Interviewer: The target is a PRC-barrel domain-containing protein: MSDNIWGYQETSGHAAGADLIGYKVEATDGHIGKVDKHSDEVDSAYLVVDTGVWIFGKHVLLPAGTVQSIDADEQKIFVNLTKEQIKESPEFDKDKHVGDTGYHQQVGEYYNRNRSA

The starting antibody Fv, numbered sequentially along each chain, is: VH: EVQLQESGPSLVKPSQTLSLTCSVTGDSVTSDIYSWIRKFPGNKLEYMGYIFWDGSIYYHPSLKSRISITRDTSKNQYYLQLNSVTTEDTATYYCARDYEEYWGQGTSVTVSS VL: DIVLTQSPATLSVTPGDSVSLSCRASQSVGGFIHWYQQKSHESPRLLIKYDDELNSGIPSRFSGSGSGTDFTLSINSVETEDFGMYFCQQSKYYPQTFGGGTKLEIK

Folding the sequences together gives this model.
Amino acid sequence: MSDNIWGYQETSGHAAGADLIGYKVEATDGHIGKVDKHSDEVDSAYLVVDTGVWIFGKHVLLPAGTVQSIDADEQKIFVNLTKEQIKESPEFDKDKHVGDTGYHQQVGEYYNRNRSA
Amino acid sequence: EVQLQESGPSLVKPSQTLSLTCSVTGDSVTSDIYSWIRKFPGNKLEYMGYIFWDGSIYYHPSLKSRISITRDTSKNQYYLQLNSVTTEDTATYYCARDYEEYWGQGTSVTVSS
Amino acid sequence: DIVLTQSPATLSVTPGDSVSLSCRASQSVGGFIHWYQQKSHESPRLLIKYDDELNSGIPSRFSGSGSGTDFTLSINSVETEDFGMYFCQQSKYYPQTFGGGTKLEIK
């Protein structure tokens, strides 16, 4: 397949230039948090999600390719992942890993293996 | 449907250990975050602690020295132990599932001589 | 700990009135505020989750709003079954905390 996990799927409804900060993020099995930051860089698009208390007060990074759909009216983002798949992902340090090529490769490989069909 | 049911004594003497059981039906105790919450006289609610699906545990800092939360996955139950209780621990105790709205019916515990 | 301050402590209304209950947080908790109703001798009932999402099975006369540190539960046209205690709760920071509650009572 030609899909890049670091790019939004055409079916996601992502609009270029959209401000996604504050959108609620939903896994297939429940709420995971809200968007704290995001990047729309070509071949490197992602969300940084504030999970509140859910993952021990940590943030997670989700590649844009994991986004199934975006509902701008409800300000919600649906990802094609379970909460367990997200919890098991390579640990994200928001102060060190944003822009870190090594981390991006590691997390990209993880989600390429483990995303829900 | 998911059901949670608290069980245990309604009266505990000061300095003893309060032990409560939460029995879970309709879901696995390992599928989500399960918690203990208490409501004091005067309507103050307090999260006491949580057990996560992977067995990780968080305790409220004010209770950390005397609280224990455990589970038995084969019985689909999780437990609260609160050591060295005082009359200030008199409350209604609830078990709850945090990411979907579900609470047990609550069990009233009085700490008194 | 995050302190949630609910006001007023007691709100006396007649059925049919529309009301707003306030919850103010000591730090920003936007995205992570939940609202519960608790009637006498009952368990808390989740009404609104994540600031403004109506929980399944909850009547549409309930709504949530707010952001940052200031949040509101609104009830349009209060019904007799709505009287009881209302609590806000935050799930952004450990420990999770509840507000002190607002008692909604018949005038």

Designer: Every structure and outcome here is computed, and none is confirmed by experiment.

Interviewer: Is predicted binding diminished in a mutant with VH F52Y and VL Q96W?

Designer: Yes, greatly. In the starting design, VH F52 rests against target F56 and VL Q96 against target V53, but the mutant cannot be placed reliably. Tryptophan may be too bulky beside that valine, though the edits are not separated. The starting design remains the current lead.

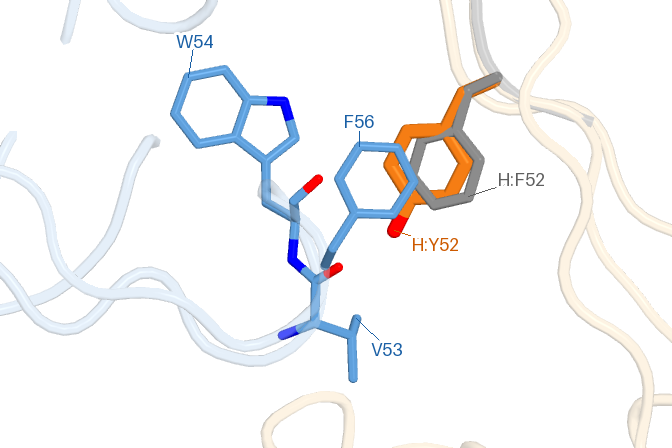
VH F52Y, overlaid on the earlier design's pose near target V53, W54 and F56, with the old side chain gray, the new one orange and target residues blue. Here and below, any dashes link polar atoms that lie close in one sampled model; some don't hold up in repeat predictions, and the text doesn't count them.

Interviewer: How would binding shift with VL Y50H and VL E53Y?

Designer: It would likely weaken sharply, so neither stays. VL Y50 lies against target H31 and makes a backbone hydrogen bond to target K24, while VL E53 forms salt bridges with target K24 and K76. No dependable pose emerges afterward. Removing an acid beside those lysines plausibly contributes.

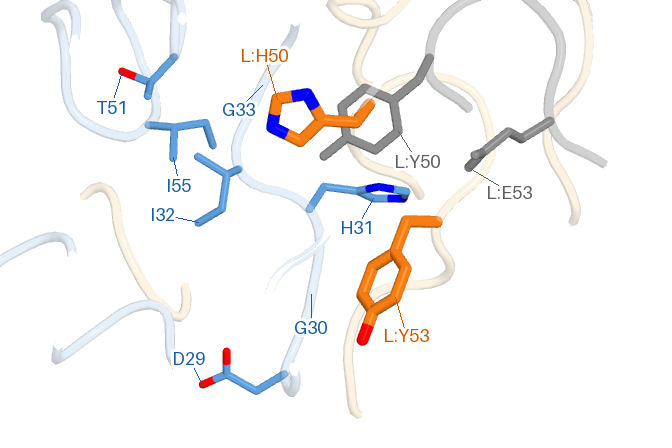
VL Y50H and E53Y, with target residues including G30, H31 and I32.

Interviewer: Do VL F32Y and VL Y94K render the binder less effective?

Designer: Yes, far less in the prediction, and both are dropped. VL F32 sits against target K34, D50, T51 and G52. VL Y94 covers target V53 and F56 and hydrogen-bonds to the V53 backbone. The mutant's position is uncertain, but lysine seems a poor replacement for a ring on that hydrophobic patch.

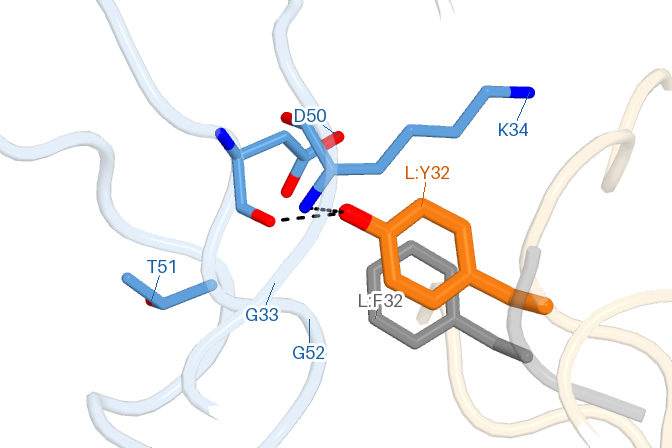
VL F32Y beside target K34, D50, T51 and G52.

Interviewer: Are VL Y93D and VL Q96L predicted to strengthen or weaken binding?

Designer: Neither; predicted binding stays about the same. VL Y93 only grazes target V53, whereas the aspartate forms a salt bridge with target K58. The leucine touches target V53 as glutamine does, and VL K92 loses its like-charge contact with target K34. Those attractive changes bring no net gain, so the current lead stands.

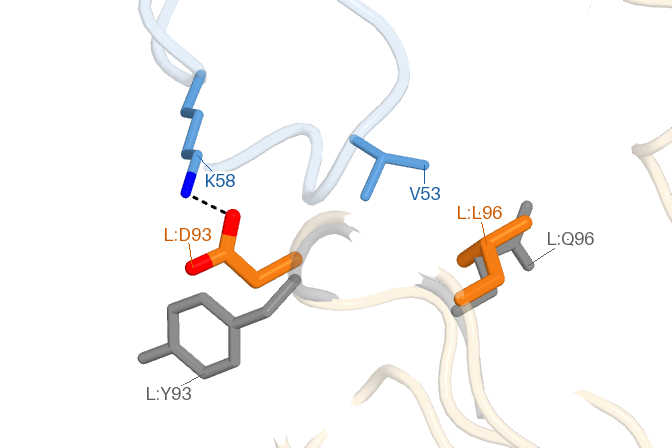
VL Q96L and Y93D with target V53 and K58.

Interviewer: Is binding diminished with VH S56K and VL Q96E?

Designer: No, it is predicted to be enhanced, and this mutant becomes the current lead. VH 56 meets target F56 before and after, as VL 96 does target V53. Lysine offers the ring a longer hydrocarbon stem, and glutamate preserves glutamine's shape, but the unchanged contacts don't explain the gain.

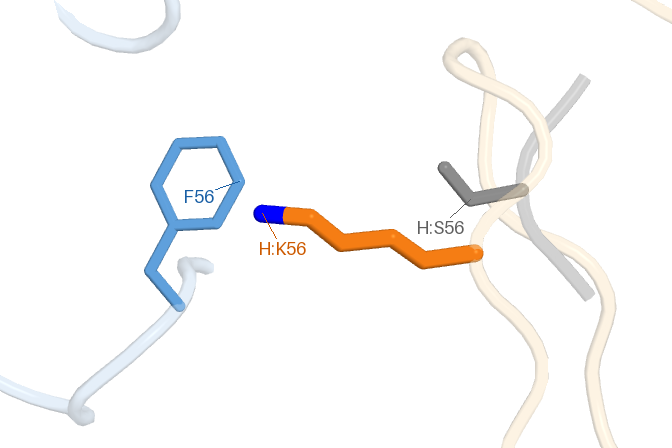
VH S56K beside target F56.

Interviewer: How would binding shift if the current lead took on VH Y34W and VL K92H?

Designer: It would probably not shift, so neither is adopted. VH 34 has no lasting target contact either way. VL K92 forms a salt bridge with target D50 but sits near the like charge of target K34; histidine replaces that arrangement with a hydrogen bond to D50. Losing attraction and repulsion together may even out. VL E53 also loses its salt bridges, with no net cost apparent.

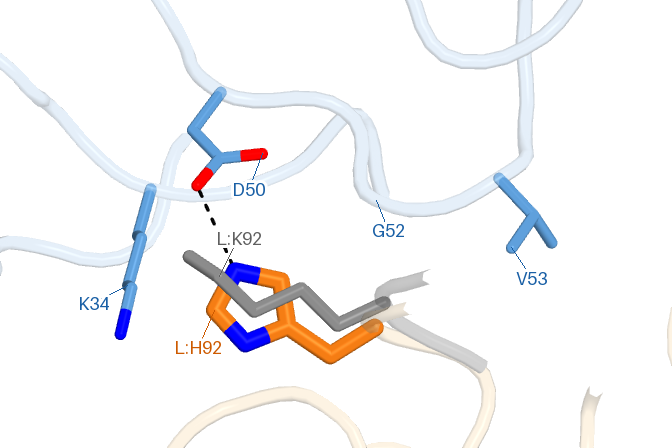
VL K92H among target K34, D50, G52 and V53.

Interviewer: Do VL F32L and VL Y94E make the binder less effective?

Designer: Yes, the prediction is much poorer, and both are discarded. VL F32 spreads across target G33, K34 and D50 through G52, and VL Y94 rests on target V53 and bonds to its backbone. The mutant finds no trustworthy pose. Leucine lacks a flat face and glutamate brings charge to a greasy spot, so either could be responsible.

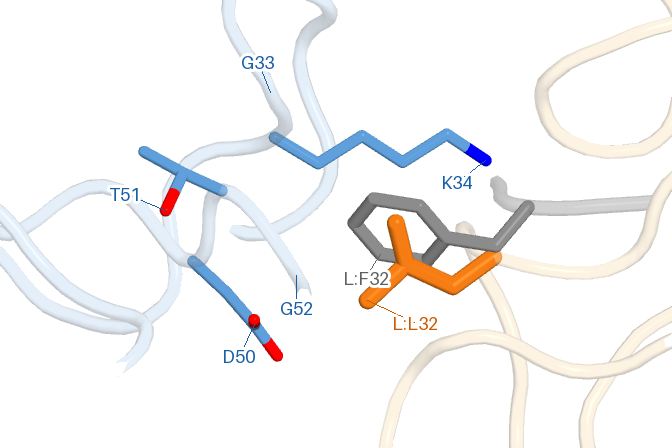
VL F32L beside target G33, K34, D50, T51 and G52.

Interviewer: Are VH F52G and VH Y99Q predicted to strengthen or weaken binding?

Designer: They are predicted to weaken it, so the current lead holds. VH F52 brushes target V53 and W54, while VH Y99 leans on both and hydrogen-bonds to the W54 backbone. Neither replacement keeps a stable contact. VH Y50 now reaches target F56, but that apparently cannot offset removing both rings together.

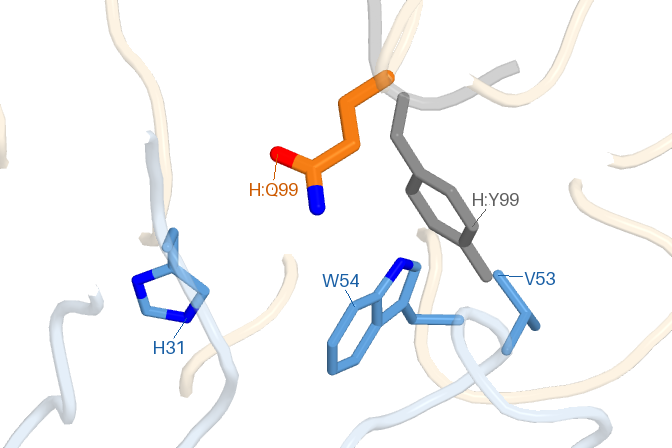
VH Y99Q near target H31, V53 and W54.

Interviewer: Is binding diminished in the VH Y50L and VH F52Y mutant?

Designer: No, it is modelled as enhanced, making this the current lead. VH 50 has no persistent target contact before or after. At VH 52, light contact gives way to a tyrosine that lies against target F56 and hydrogen-bonds to the target V53 backbone, a natural role for its hydroxyl. VH W53 and D54 also reach target F56, although VL Y94 loses its hydrogen bond and VL E53 its bridge to target K76. This points toward VL Q96W as the earlier problem with VH F52Y, though the surrounding residues differ.

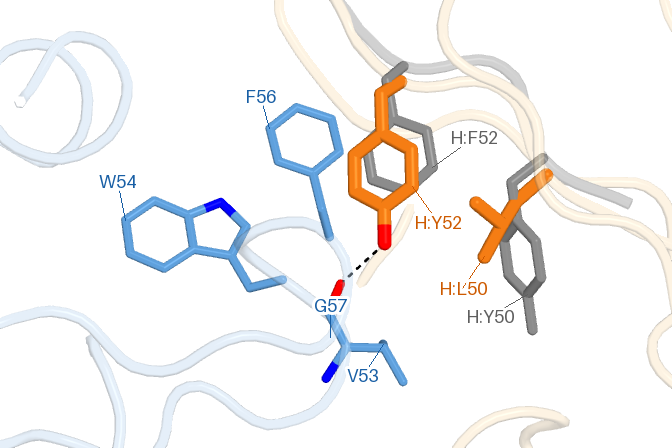
VH F52Y and Y50L with target V53, W54, F56 and G57.

Interviewer: How would binding shift with VH Y52M and VL E53K?

Designer: It would likely fall steeply, and neither is kept. The mutant has no credible placement. Methionine lacks the ring and hydroxyl that VH Y52 sets against target F56 and V53. VL E53 pairs with target K24, which a lysine should repel, even if it suits nearby target E26.

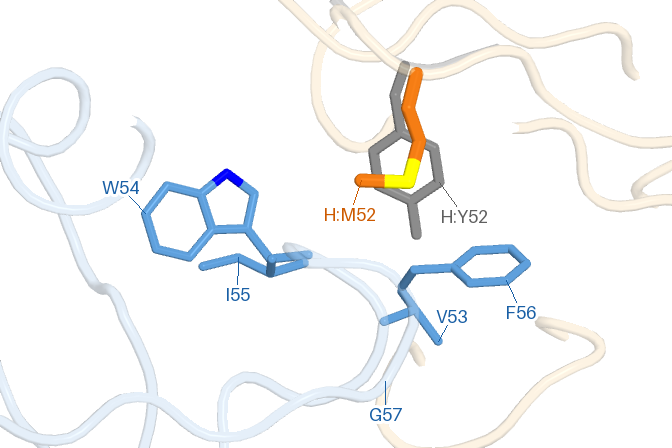
VH Y52M near target V53 through G57.

Interviewer: Do VL Y50T and VL S91R render the binder less effective?

Designer: Yes, less effective by prediction, so both are left behind. VL 50 keeps its backbone bond to target K24 and its contact with target H31. VL 91 keeps its backbone-to-backbone bond with target V53, and VL E53 even regains target K76. These contacts leave the decline unexplained.

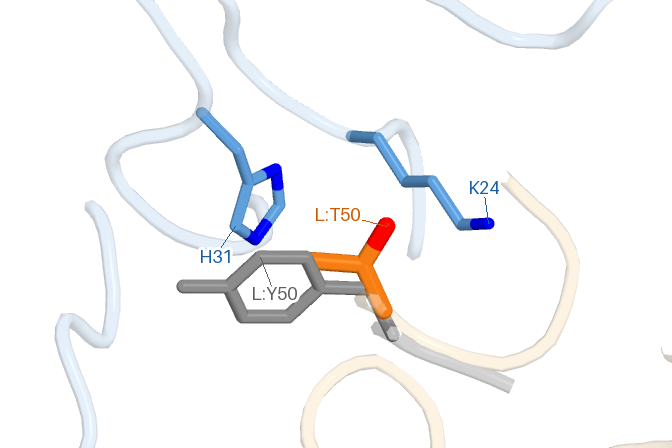
VL Y50T beside target K24 and H31.

Interviewer: Are VH S31N and VL E96D predicted to strengthen or weaken binding?

Designer: They are predicted to weaken it greatly, and the current lead stays. VH 31 retains its backbone hydrogen bond to target K87. VL E96 nestles against target V53, but the shorter aspartate hardly reaches it, and VL Y94 loses target F56 and G57. That suggests length matters at VL 96, though the asparagine may contribute.

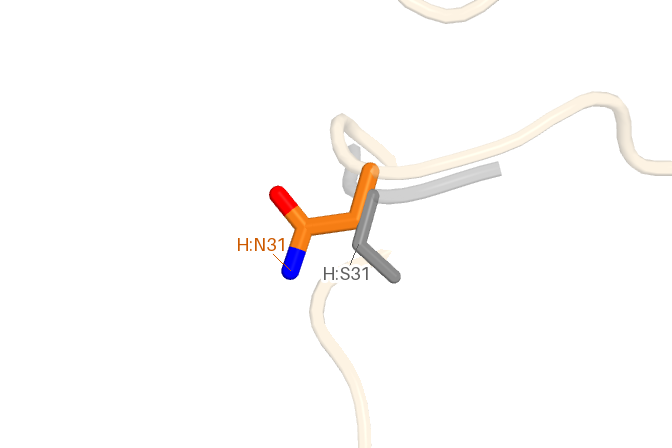
VH S31N, with no target residue close enough to be drawn.

Interviewer: Is binding diminished with VH Y99P and VL E53D?

Designer: No, computed binding is enhanced, and this becomes the current lead. VH Y99 by now only skims target W54 and K83, so proline gives up little by making no regular contact. At VL 53, aspartate keeps the salt bridge to target K24, lies against that residue and adds a bridge to target K76, while still near target E26. VH D32 gains a hydrogen bond to target W54 and a salt bridge to target K83. Better charge pairing may explain the gain, but neither edit earns sole credit.

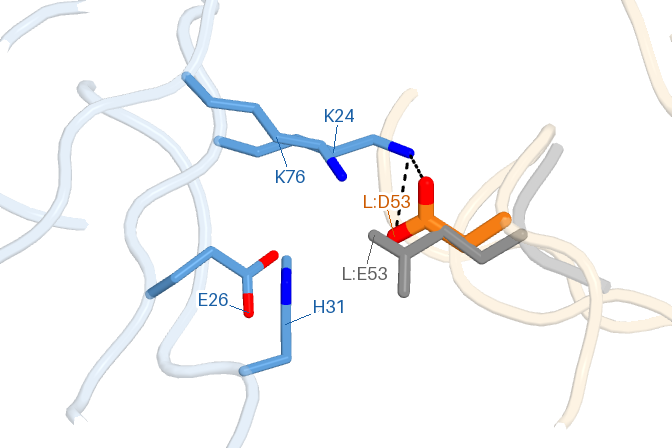
VL E53D among target K24, E26, H31 and K76.

Interviewer: How would binding shift with VH D32I and VH I33L?

Designer: It would likely weaken, so neither carries forward. VH D32 bonds to target W54 and forms salt bridges with target K83 and K87, whereas isoleucine merely grazes K87. VH 33 stays against target W54, so the missing carboxylate is the likelier cause.

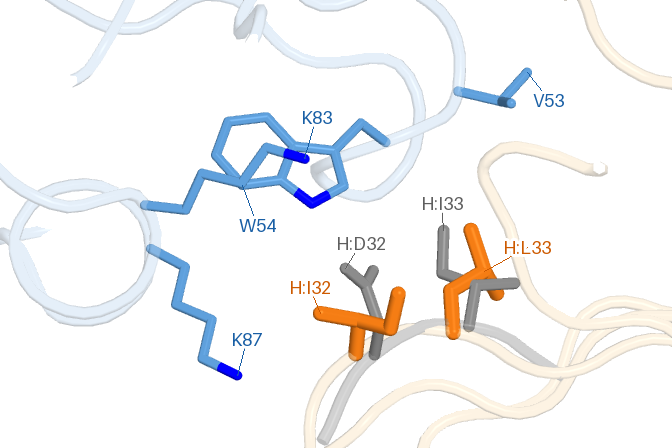
VH D32I and I33L with target V53, W54, K83 and K87.

Interviewer: Do VL I33L and VL Y94F render the binder less effective?

Designer: No, it is predicted to be about equally effective, and the current lead is unchanged. VL 33 stays clear of the target. Phenylalanine at VL 94 keeps target V53 and F56 but loses G57, while VL F32 picks up target G33. The ring appears to matter more here than the hydroxyl.

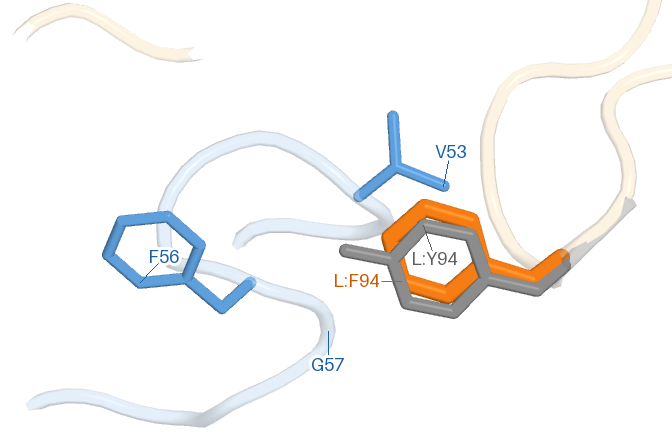
VL Y94F beside target V53, F56 and G57.

Interviewer: Are VH Y58D and VL D52Y predicted to strengthen or weaken binding?

Designer: They are predicted to weaken it severely, so both are set aside. VH 58 goes from no settled contact to brushing target F56. VL D52 trades its salt bridge with target K24 for simple contact, and VH D32 loses its bond to target W54. The lost charge pair is a plausible cause, as is an acid near that phenylalanine.

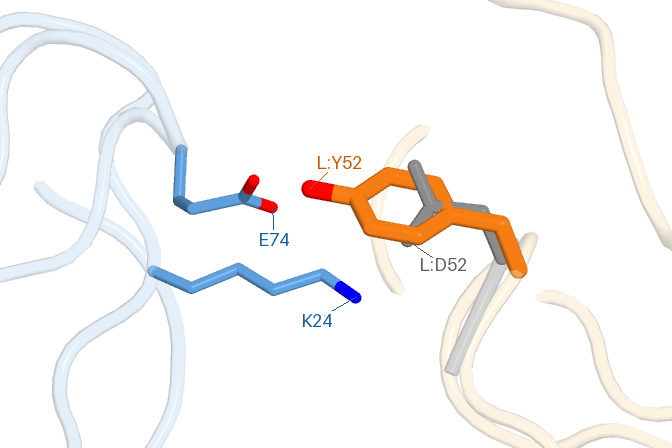
VL D52Y with target K24 and E74.

Interviewer: Which design is best overall?

Designer: The current lead, carrying VH Y50L, F52Y, S56K and Y99P with VL E53D and Q96E. Its modelled interface is confident, and its predicted binding is far better than the starting design's. Its sequence is: VH: EVQLQESGPSLVKPSQTLSLTCSVTGDSVTSDIYSWIRKFPGNKLEYMGLIYWDGKIYYHPSLKSRISITRDTSKNQYYLQLNSVTTEDTATYYCARDPEEYWGQGTSVTVSS VL: DIVLTQSPATLSVTPGDSVSLSCRASQSVGGFIHWYQQKSHESPRLLIKYDDDLNSGIPSRFSGSGSGTDFTLSINSVETEDFGMYFCQQSKYYPETFGGGTKLEIK

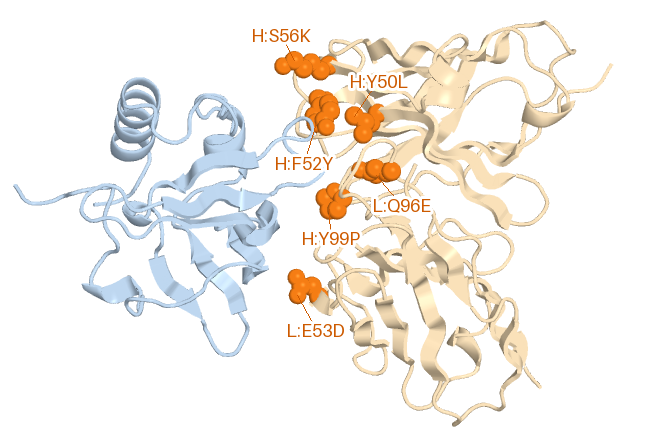
The whole final complex, with the target pale blue, the binder pale orange and side chains that differ from the start as orange spheres.

Interviewer: What does this target want from a binder?

Designer: The predictions favor aromatic cover for the target loop from T51 to G57. That means tyrosine at VH 52 for target F56 and the nearby backbone, VH W53 and I33 against target W54, phenylalanine at VL 32, and tyrosine or phenylalanine at VL 94. Beside target V53, they favor VL S91 and a medium-length side chain at VL 96, with glutamate in the best design.

Around that loop, they favor acids facing the target's lysines: VL D52 at K24, VL D53 at K24 and K76, and VH D32 at K83 and K87. Edits come in pairs, so individual blame is inferred, but the predictions argue against removing those acids, putting charge at VL 94, or using tryptophan or aspartate at VL 96.